The target is the bacterial large ribosomal subunit protein uL22.

Target sequence: MEALARAKNVKISSQKAKLVMDLIRGRNYGEAREILRYTNKRAAGLVFKVLESARANAEQLAEQDNVLVDVDELWVKECFADTGTTKHRRRVRPAPMGRAYRERRHYSHLTVVVSSEKPGNGAGKKESSTETEQ

Starting binder sequence: GEYDEYMEEHQREVRRFDIAFLTRQIRRAIRFLRNVIRNPGPDAPAEIRRLLRILRRSIRDLRRVLA

The two are predicted to dock like this:
């Protein structure tokens, strides 16, 4: 069983989010939560919320099959941060460099995937994709 | 200092998530147990044992968070 959650347009650079996500990728859900609990980075709080949403989606999917998911069996299968595609970032429309460049706001899309199955089997058709608002 | 205030707020938020999750997990485990006892299948003994393990763990963890 596999479930994902995504937070779009989070105000954090993808590089900063990636560093935190690298700490939890491949780890058991409980370990990932402990790592995020004690990581003194703003990105850790943002990733924590997405991880919790992914776990909640897994619980919802399992309940549709009349099964109580054991969160000790969940692990972070994949997590990544994509750079947001804002027009300010992708446009070559010139703004005066010194004045407009302060719009260097980094936005990212954060995705976390949790699974209860061992790697290499069970490509699930039963995944639940739920976007979480801020 | 200010860094202490940030970590306190983060820990407070994590605690709120834990309480909500553990409370829901306890309710779900009890519901699943009731259903298995009411309509036992061939794997009922093993399923009951599994659900009790989850329930006991969730209660223990909730008590720890509330302490």
């Amino acid at each position: 069983m596999e479930a994902l959650a995504r937070a779009k347009n989070v105000k954090i650079s993808s590089q900063k989010a990636k560093l935190v996500m690298d700490l939890i990728r491949g780890r058991n859900y409980g370990e990932a939560r402990e790592i995020l609990r004690y990581t003194n980075k703003r990105a850790a709080g943002l990733v924590f919320k997405v991880l919790e949403s992914a776990r909640a989606n897994a619980e919802q999917l399992a309940e549709q099959d009349n099964v109580l998911v054991d969160v000790d069996e969940l692990w972070v299968k994949e997590c990544f941060a994509d750079t947001g595609t804002t027009k300010h970032r992708r446009r070559v429309r010139p703004a005066p460099m010194g004045r407009a460049y302060r719009e260097r706001r980094h936005y990212s899309h954060l995705t976390v995937v949790v699974s209860s199955e061992k790697p290499g089997n069970g490509a699930g058709k039963k995944e639940s994709s739920t976007e979480t608002e801020q | 200092g200010e860094y202490d205030e940030y970590m306190e707020e983060h820990q407070r938020e994590v605690r709120r998530f834990d309480i909500a999750f553990l409370t829901r997990q306890i309710r779900r485990a009890i519901r699943f147990l009731r259903n298995v006892i009411r309509n036992p299948g061939p794997d009922a003994p093993a399923e009951i044992r599994r659900l009790l393990r989850i329930l006991r763990r969730s209660i223990r963890d909730l008590r720890r968070v509330l302490a």

All structures and outcomes here are computed predictions, and none has been confirmed by experiment.

The first variant changes binder Arg24 to Pro, Arg28 to Leu and Arg50 to Glu. Arg24 forms a salt bridge with target Glu59, Arg28 with target Glu59 and Glu63, and Arg50 hydrogen-bonds to the backbone of target Leu68. The edits are predicted to weaken binding greatly, so the parent sequence stays. No reliable bound structure emerges, but losing three arginines near an acidic surface and putting proline in a helix are both plausible causes.

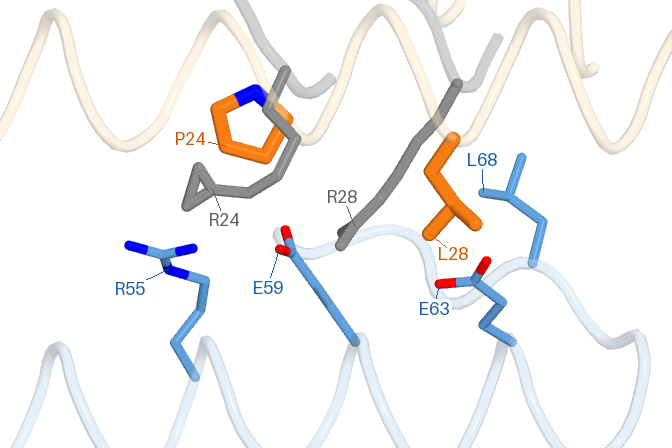
Arg28 to Leu and Arg24 to Pro near target Arg55, Glu59, Glu63 and Leu68, with old side chains gray, new ones orange and target residues blue. Each close-up shows one of several predicted models, with close polar atoms joined by dashes; only those that persist from model to model count as bonds in the text.

The next variant changes Val14 to Ser, Phe21 to His and Arg50 to Met. Val14 rests against target Arg37 and Phe48, and Phe21 against target Arg55, Glu59 and Val71. It ranks lower and is dropped. Its placement is uncertain, though making two nonpolar contacts more polar may add to the cost of replacing Arg50.

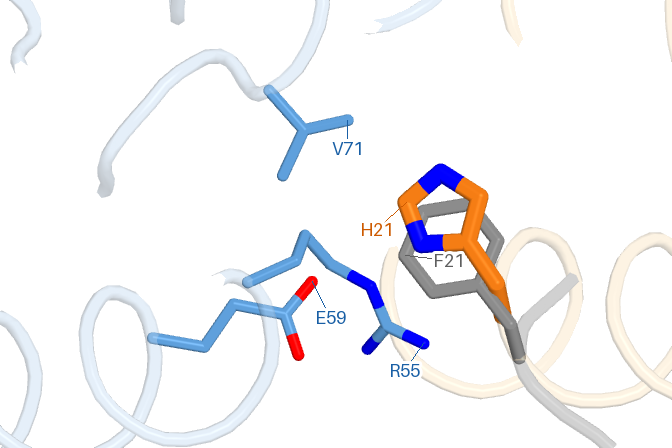
Phe21 to His beside target Arg55, Glu59 and Val71.

Arg50 to Met is now paired with Phe32 to Leu, replacing a ring that lies across target loop residues Asn66, Val67 and Leu68. This variant is predicted to bind more weakly and is set aside. With no dependable model of the complex, either the smaller side chain or the missing arginine could be responsible.

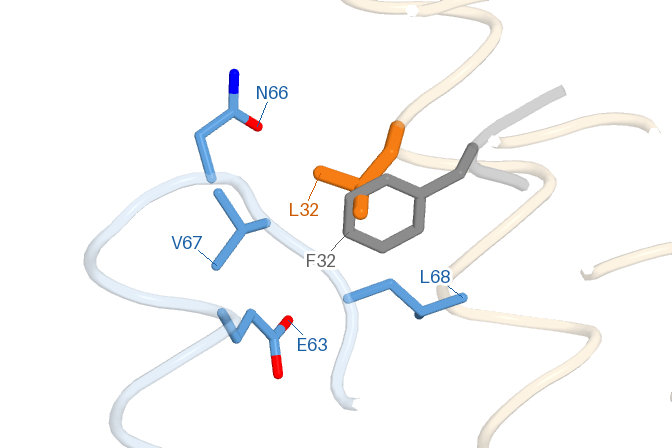
Phe32 to Leu near target Glu63, Asn66, Val67 and Leu68.

In the binder's first helix, Phe17 to Tyr and Phe21 to Met alter the ring on target Phe48 and the ring on target Arg55, Glu59 and Val71. The pair is predicted to strengthen binding and enters the parent sequence. Tyr17 keeps target Phe48 and also reaches Glu52, while Met21 lies against target Arg55. A ring with a polar tip may suit this boundary between aromatic and acidic residues, although neither edit is tested alone.

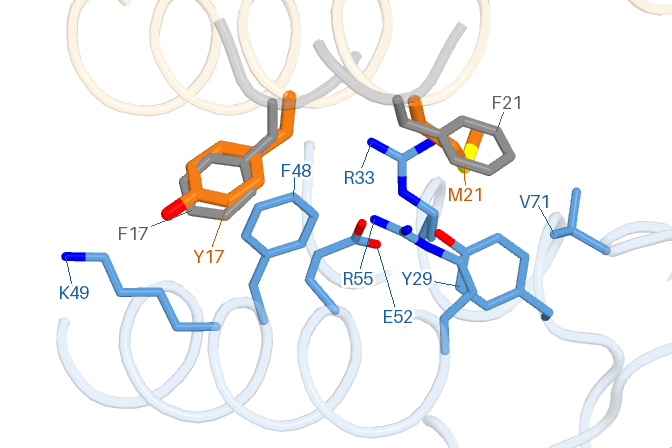
Phe21 to Met and Phe17 to Tyr among target Phe48, Glu52, Arg55 and Val71.

Tyr3 to Arg, Met21 to Ala and Arg50 to Leu replace residues that contact target Asn40, Arg55 and Leu68, respectively. The variant ranks far lower and is discarded. It cannot be placed reliably, like each earlier variant lacking Arg50. That pattern suggests the arginine helps anchor the binder, but other edits always accompany its loss.

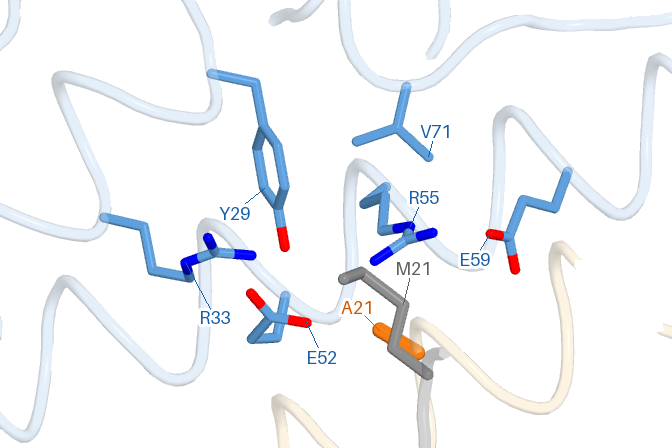
Met21 to Ala near target Tyr29, Arg55 and Val71.

A single edit in the second helix, Asp61 to Arg, replaces a carboxylate that sits close to target Asp72. The variant is predicted to bind more tightly and becomes the parent sequence. Arg61 forms a salt bridge with that aspartate, so the likely reason is that repulsion has become attraction.

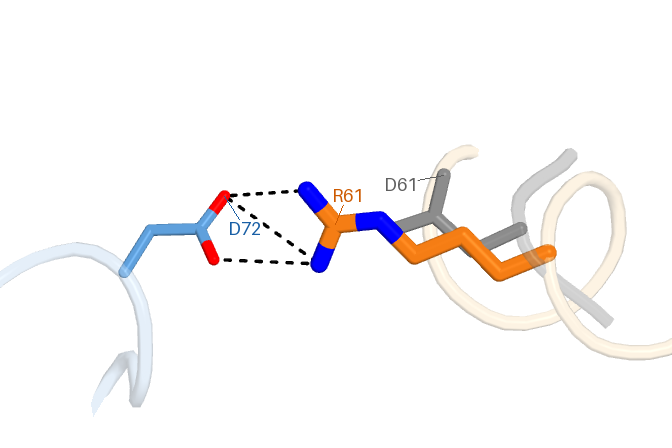
Asp61 to Arg beside target Asp72.

Tyr17 to Met comes next, with Arg57 to Asn. The tyrosine touches target Phe48 and Glu52, and the arginine pairs with target Asp70 and Asp72. Predicted binding weakens sharply, and neither edit is kept. Met17 retains both neighbors, but Asn57 has no stable contact, and binder Tyr6 leaves target Asn40. The lost salt bridges seem the likeliest cause, though the missing ring may contribute.

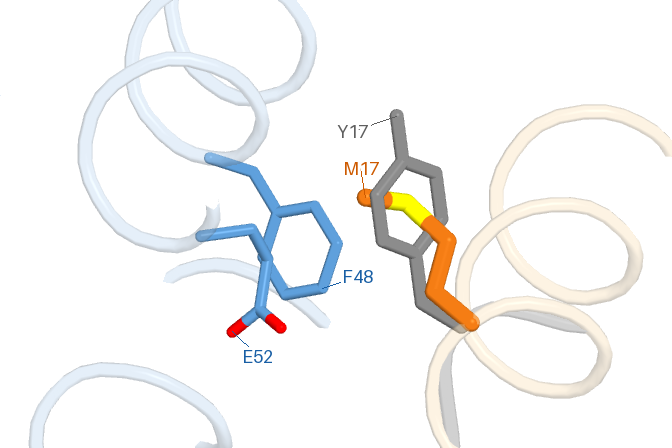
Tyr17 to Met near target Phe48 and Glu52, with the old binder overlaid on the new pose.

Another variant combines Val14 to Met, Tyr17 to Ile and Ala29 to Gly. The first two positions share target Phe48, while Ala29 only grazes target Leu68. It ranks much lower, leaving the parent sequence in place. The edited positions keep their contacts and Met14 adds target Leu36, but binder Tyr6 and Met7 lose target Asn40 and Tyr38, respectively. The new shapes may shift the helix, and glycine may destabilize it.

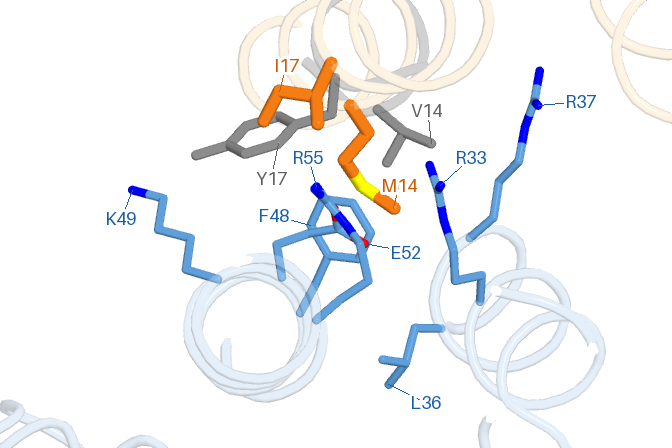
Val14 to Met and Tyr17 to Ile near target Leu36, Arg37, Phe48 and Glu52.

Asn35 to Gln lengthens a binder side chain that has no lasting contact with the target. Predicted binding is essentially unchanged, and the edit is not adopted. Gln35 brushes target Asn66, probably too lightly to matter.

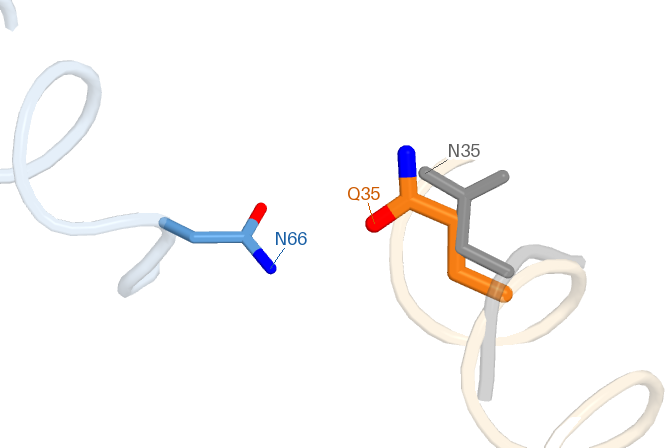
Asn35 to Gln beside target Asn66.

Gln25 to Ile, Val36 to Arg and Arg57 to Lys are made together. Gln25 lies on target Val71, Val36 has no steady partner, and Arg57 bridges target Asp70 and Asp72. The variant ranks higher, and all three edits carry forward. Ile25 offers target Val71 a nonpolar partner, Arg36 hydrogen-bonds to the backbone of target Asn66, and Lys57 preserves both salt bridges. Binder Arg50 also gains a salt bridge to target Glu73, while Tyr6 loses target Asn40. Several of these changes could share the credit.

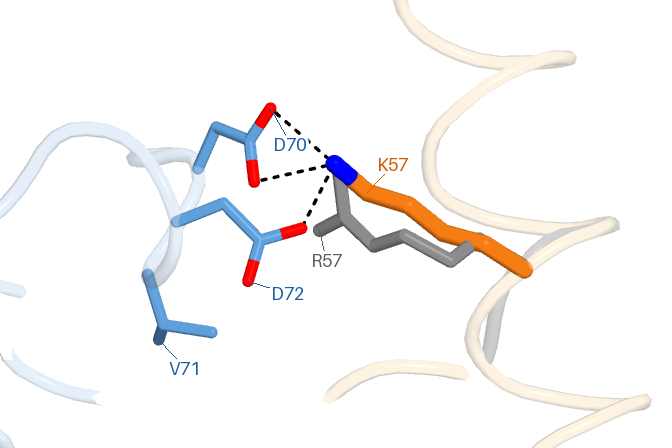
Arg57 to Lys near target Asp70, Val71 and Asp72.

The following variant carries Tyr6 to His, Arg24 to Gly and Asn35 to Gln. Tyr6 touches target Lys41 and Arg42, bonding to the lysine's backbone; Arg24 pairs with target Glu59 but lies near the positive target Arg55; Asn35 remains unengaged. Binding is predicted to strengthen, making this the parent sequence. His6 and Gln35 make only glancing contacts and Gly24 no stable one, while binder Phe32 gains target Glu63. Relief of repulsion from target Arg55 may help, but the contacts do not clearly explain the gain.

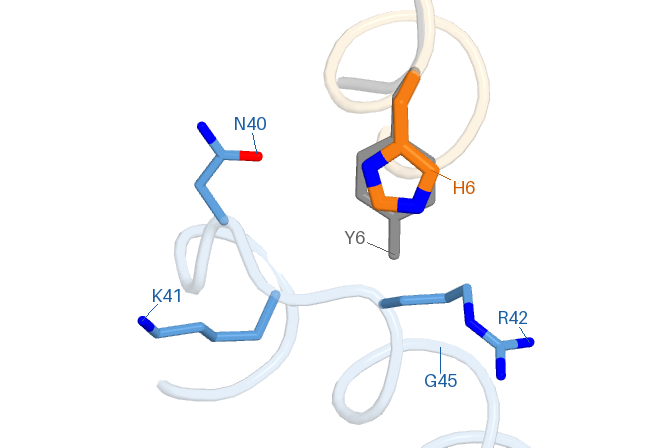
Tyr6 to His near target Asn40, Lys41 and Arg42.

Asp18 to Glu, Met21 to Leu and Ile54 to Ala involve both binder helices. Asp18 pairs with target Arg33 and Arg37, Met21 now touches target Tyr29 and Arg55, and Ile54 covers target Leu68 and Asp70. The variant is predicted to bind far more weakly and is rejected. Leu21 keeps its neighbors, but Glu18 loses target Arg37 and approaches the like charge of Glu34. Ala54 scarcely reaches target Leu68, and binder Arg50 and Lys57 lose salt bridges to target Glu73 and Asp70. Both a misplaced charge and lost bulk probably count.

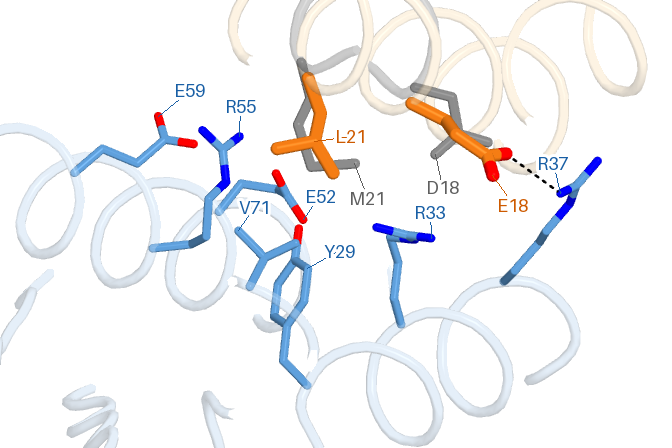
Met21 to Leu and Asp18 to Glu near target Tyr29, Arg33, Arg37 and Arg55.

Glu13 to Ile replaces the salt-bridge partner of target Lys49, and Arg53 to Gln changes a binder residue without a stable target contact. The variant ranks about level with the parent sequence, which is retained. Ile13 only skims the lysine, suggesting that this salt bridge contributes little.

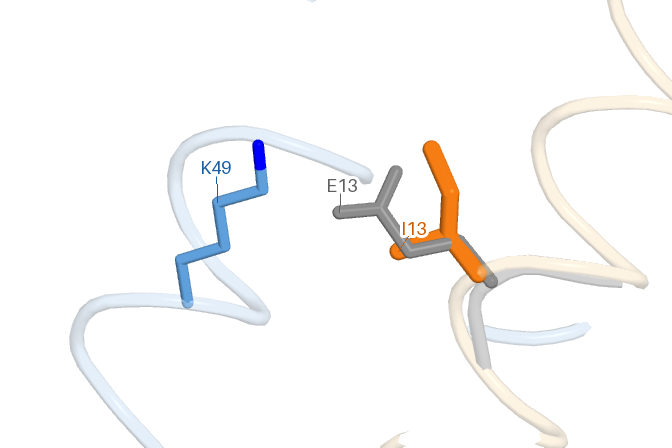
Glu13 to Ile beside target Lys49.

Next come Val14 to Thr, Asp18 to Asn and Arg36 to Lys. Val14 sits on target Arg37 and Phe48, Asp18 pairs with target Arg33 and Arg37, and Arg36 bonds to target Asn66. These edits are predicted to weaken binding severely and are dropped. Thr14 keeps only target Phe48, Asn18 only a hydrogen bond to target Arg33, and Lys36 disengages. Similar shape apparently cannot make up for altered charge and polarity.

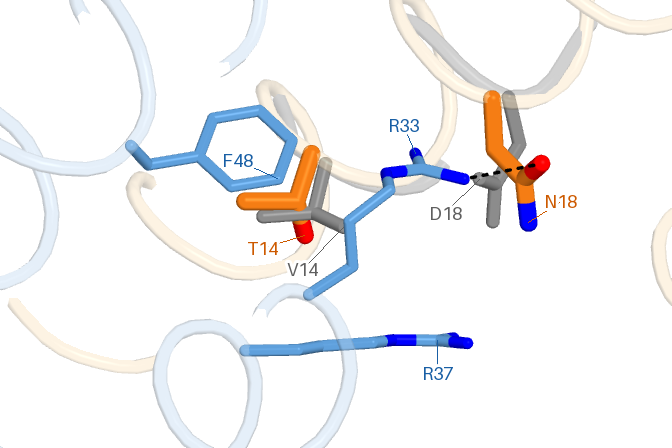
Val14 to Thr and Asp18 to Asn near target Arg33, Arg37 and Phe48.

Glu13 to Tyr and Gln35 to Tyr put rings where the binder pairs with target Lys49 and grazes target Asn66. The variant ranks lower and is not kept. Tyr13 lies against target Phe48 and Lys49, Tyr35 finds no consistent partner, and binder Arg50 loses target Glu73. The added packing may not repay the lost interactions.

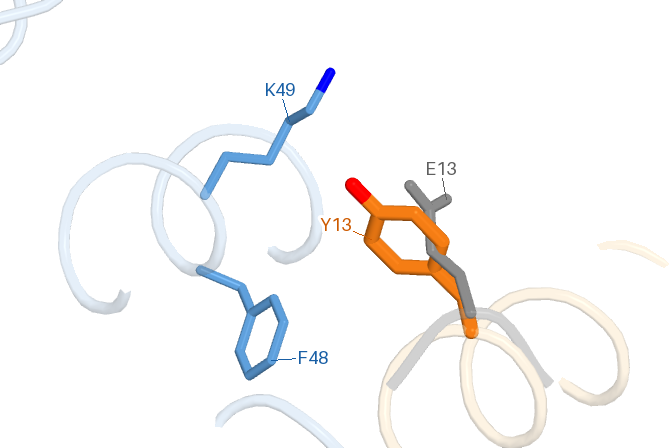
Glu13 to Tyr near target Phe48 and Lys49.

A further variant makes Met7 to His, Ala29 to Trp and Ile54 to Lys. Met7 spans target Tyr38, Thr39 and Asn40, Ala29 just reaches target Leu68, and Ile54 rests on target Leu68 and Asp70. Predicted binding is much weaker, so the parent sequence stands. Trp29 meets target Leu68 and Lys54 trades that leucine for a salt bridge to target Asp70. His7 retains only target Asn40, and binder Arg36 loses its backbone bond. The new contacts seem a poor exchange for the old.

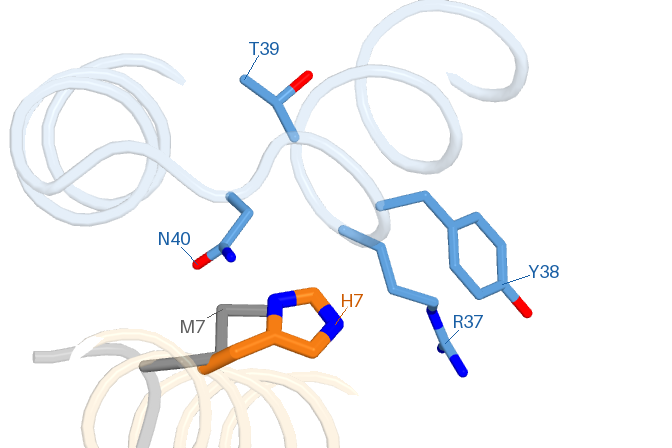
Met7 to His near target Tyr38, Thr39 and Asn40.

Tyr17 to Leu, Ile25 to Val and Arg28 to Asn shorten three binder side chains. Tyr17 contacts target Phe48 and Glu52, Ile25 target Val71, and Arg28 target Glu59 and Leu68. The variant is predicted to bind more weakly and is set aside. Leu17 holds only target Phe48, while Val25 and Asn28 merely brush target Glu59 and Leu68, respectively. Reach probably matters along this face.

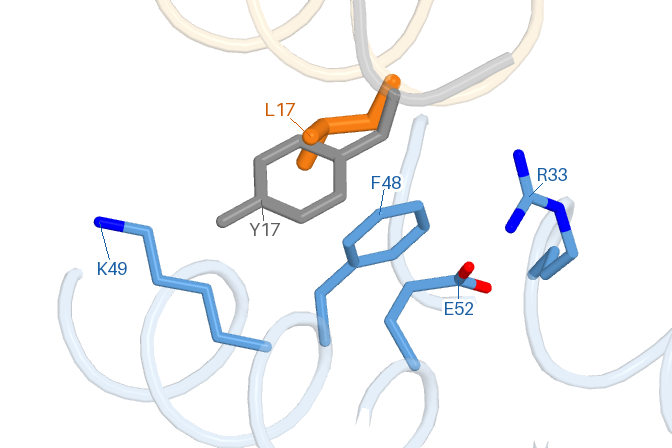
Tyr17 to Leu near target Phe48 and Glu52.

Ile54 to Ser, made alone, replaces the binder side chain lying on target Leu68 and Asp70. It ranks lower, and isoleucine stays. Ser54 hardly meets the leucine, and binder Arg50 loses both its bond to the target Leu68 backbone and its salt bridge to Glu73. Isoleucine thus appears to supply packing and to help position its neighbor.

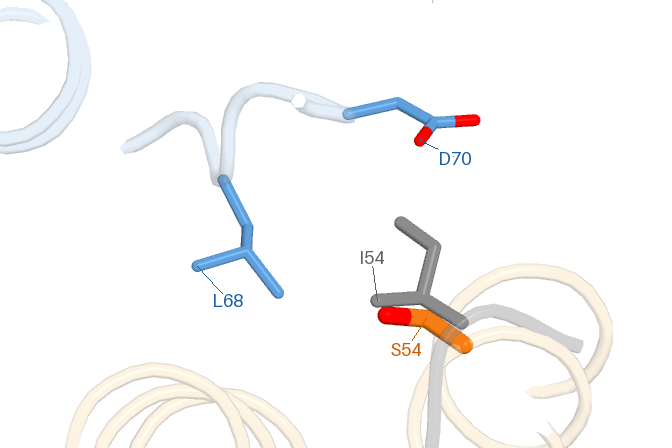
Ile54 to Ser beside target Leu68 and Asp70.

Phe32 to Ile, Gln35 to Phe and Ile54 to Glu all face the same target loop. Phe32 covers target Glu63 and Asn66 through Leu68, Gln35 grazes target Asn66, and Ile54 touches target Leu68 and Asp70. The combination is predicted to weaken binding and is not adopted. Phe35 settles on target Asn66, but Ile32 loses target Glu63, Glu54 sits near the like charge of target Asp70, and binder Arg50 loses target Glu73. Repulsion and lost contacts may outweigh the new packing.

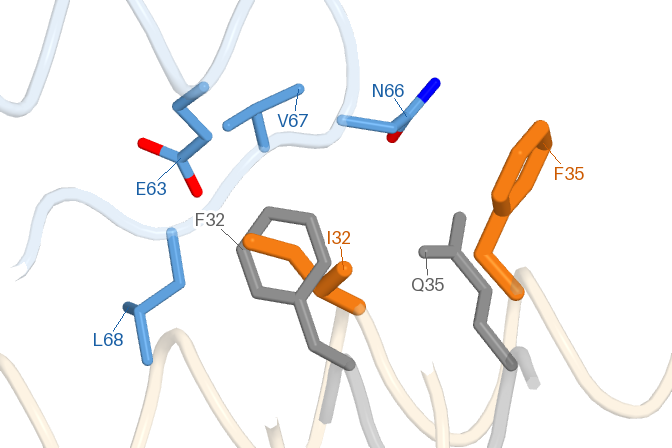
Phe32 to Ile and Gln35 to Phe near target Glu63, Asn66, Val67 and Leu68.

The best design is the parent sequence completed by Tyr6 to His, Arg24 to Gly and Asn35 to Gln. It also carries Tyr17, Met21, Ile25, Arg36, Lys57 and Arg61, and ranks far higher than the start.

Final binder sequence: GEYDEHMEEHQREVRRYDIAMLTGIIRRAIRFLRQRIRNPGPDAPAEIRRLLRILRKSIRRLRRVLA

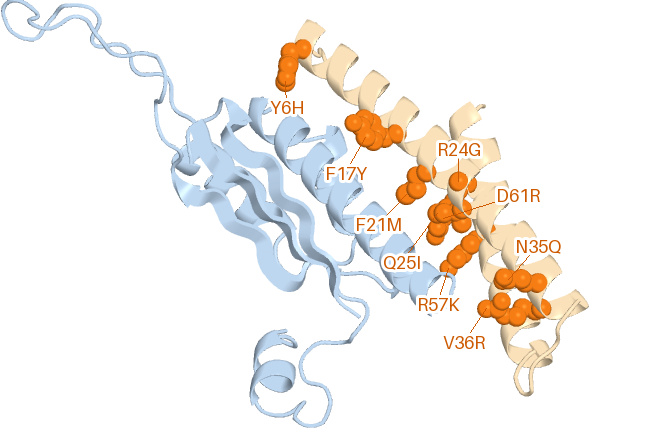
The final complex, with the target pale blue, the binder pale orange and side chains that differ from the start as orange spheres.

Against this target, the predictions favor nonpolar packing flanked by matched charges, though most of the evidence comes from combined edits. On the binder's first helix, they favor Met7 along target Tyr38 to Asn40, compact Val14 and aromatic Tyr17 on target Phe48, Met21 on target Arg55, Ile25 on target Val71, and Phe32 across the target loop at Leu68. The short, acidic Asp18 suits target Arg33 and Arg37, while the long Arg28 and Arg36 reach target Glu59 and the Asn66 backbone.

On the second helix, they favor nonpolar Ile54 on target Leu68 and positive side chains at binder positions 50, 57 and 61, facing target Asp70, Asp72 and Glu73. They argue against placing acids beside that acidic patch, removing its basic partners, shrinking or charging binder Ile54, and giving up established packing for an extra contact elsewhere.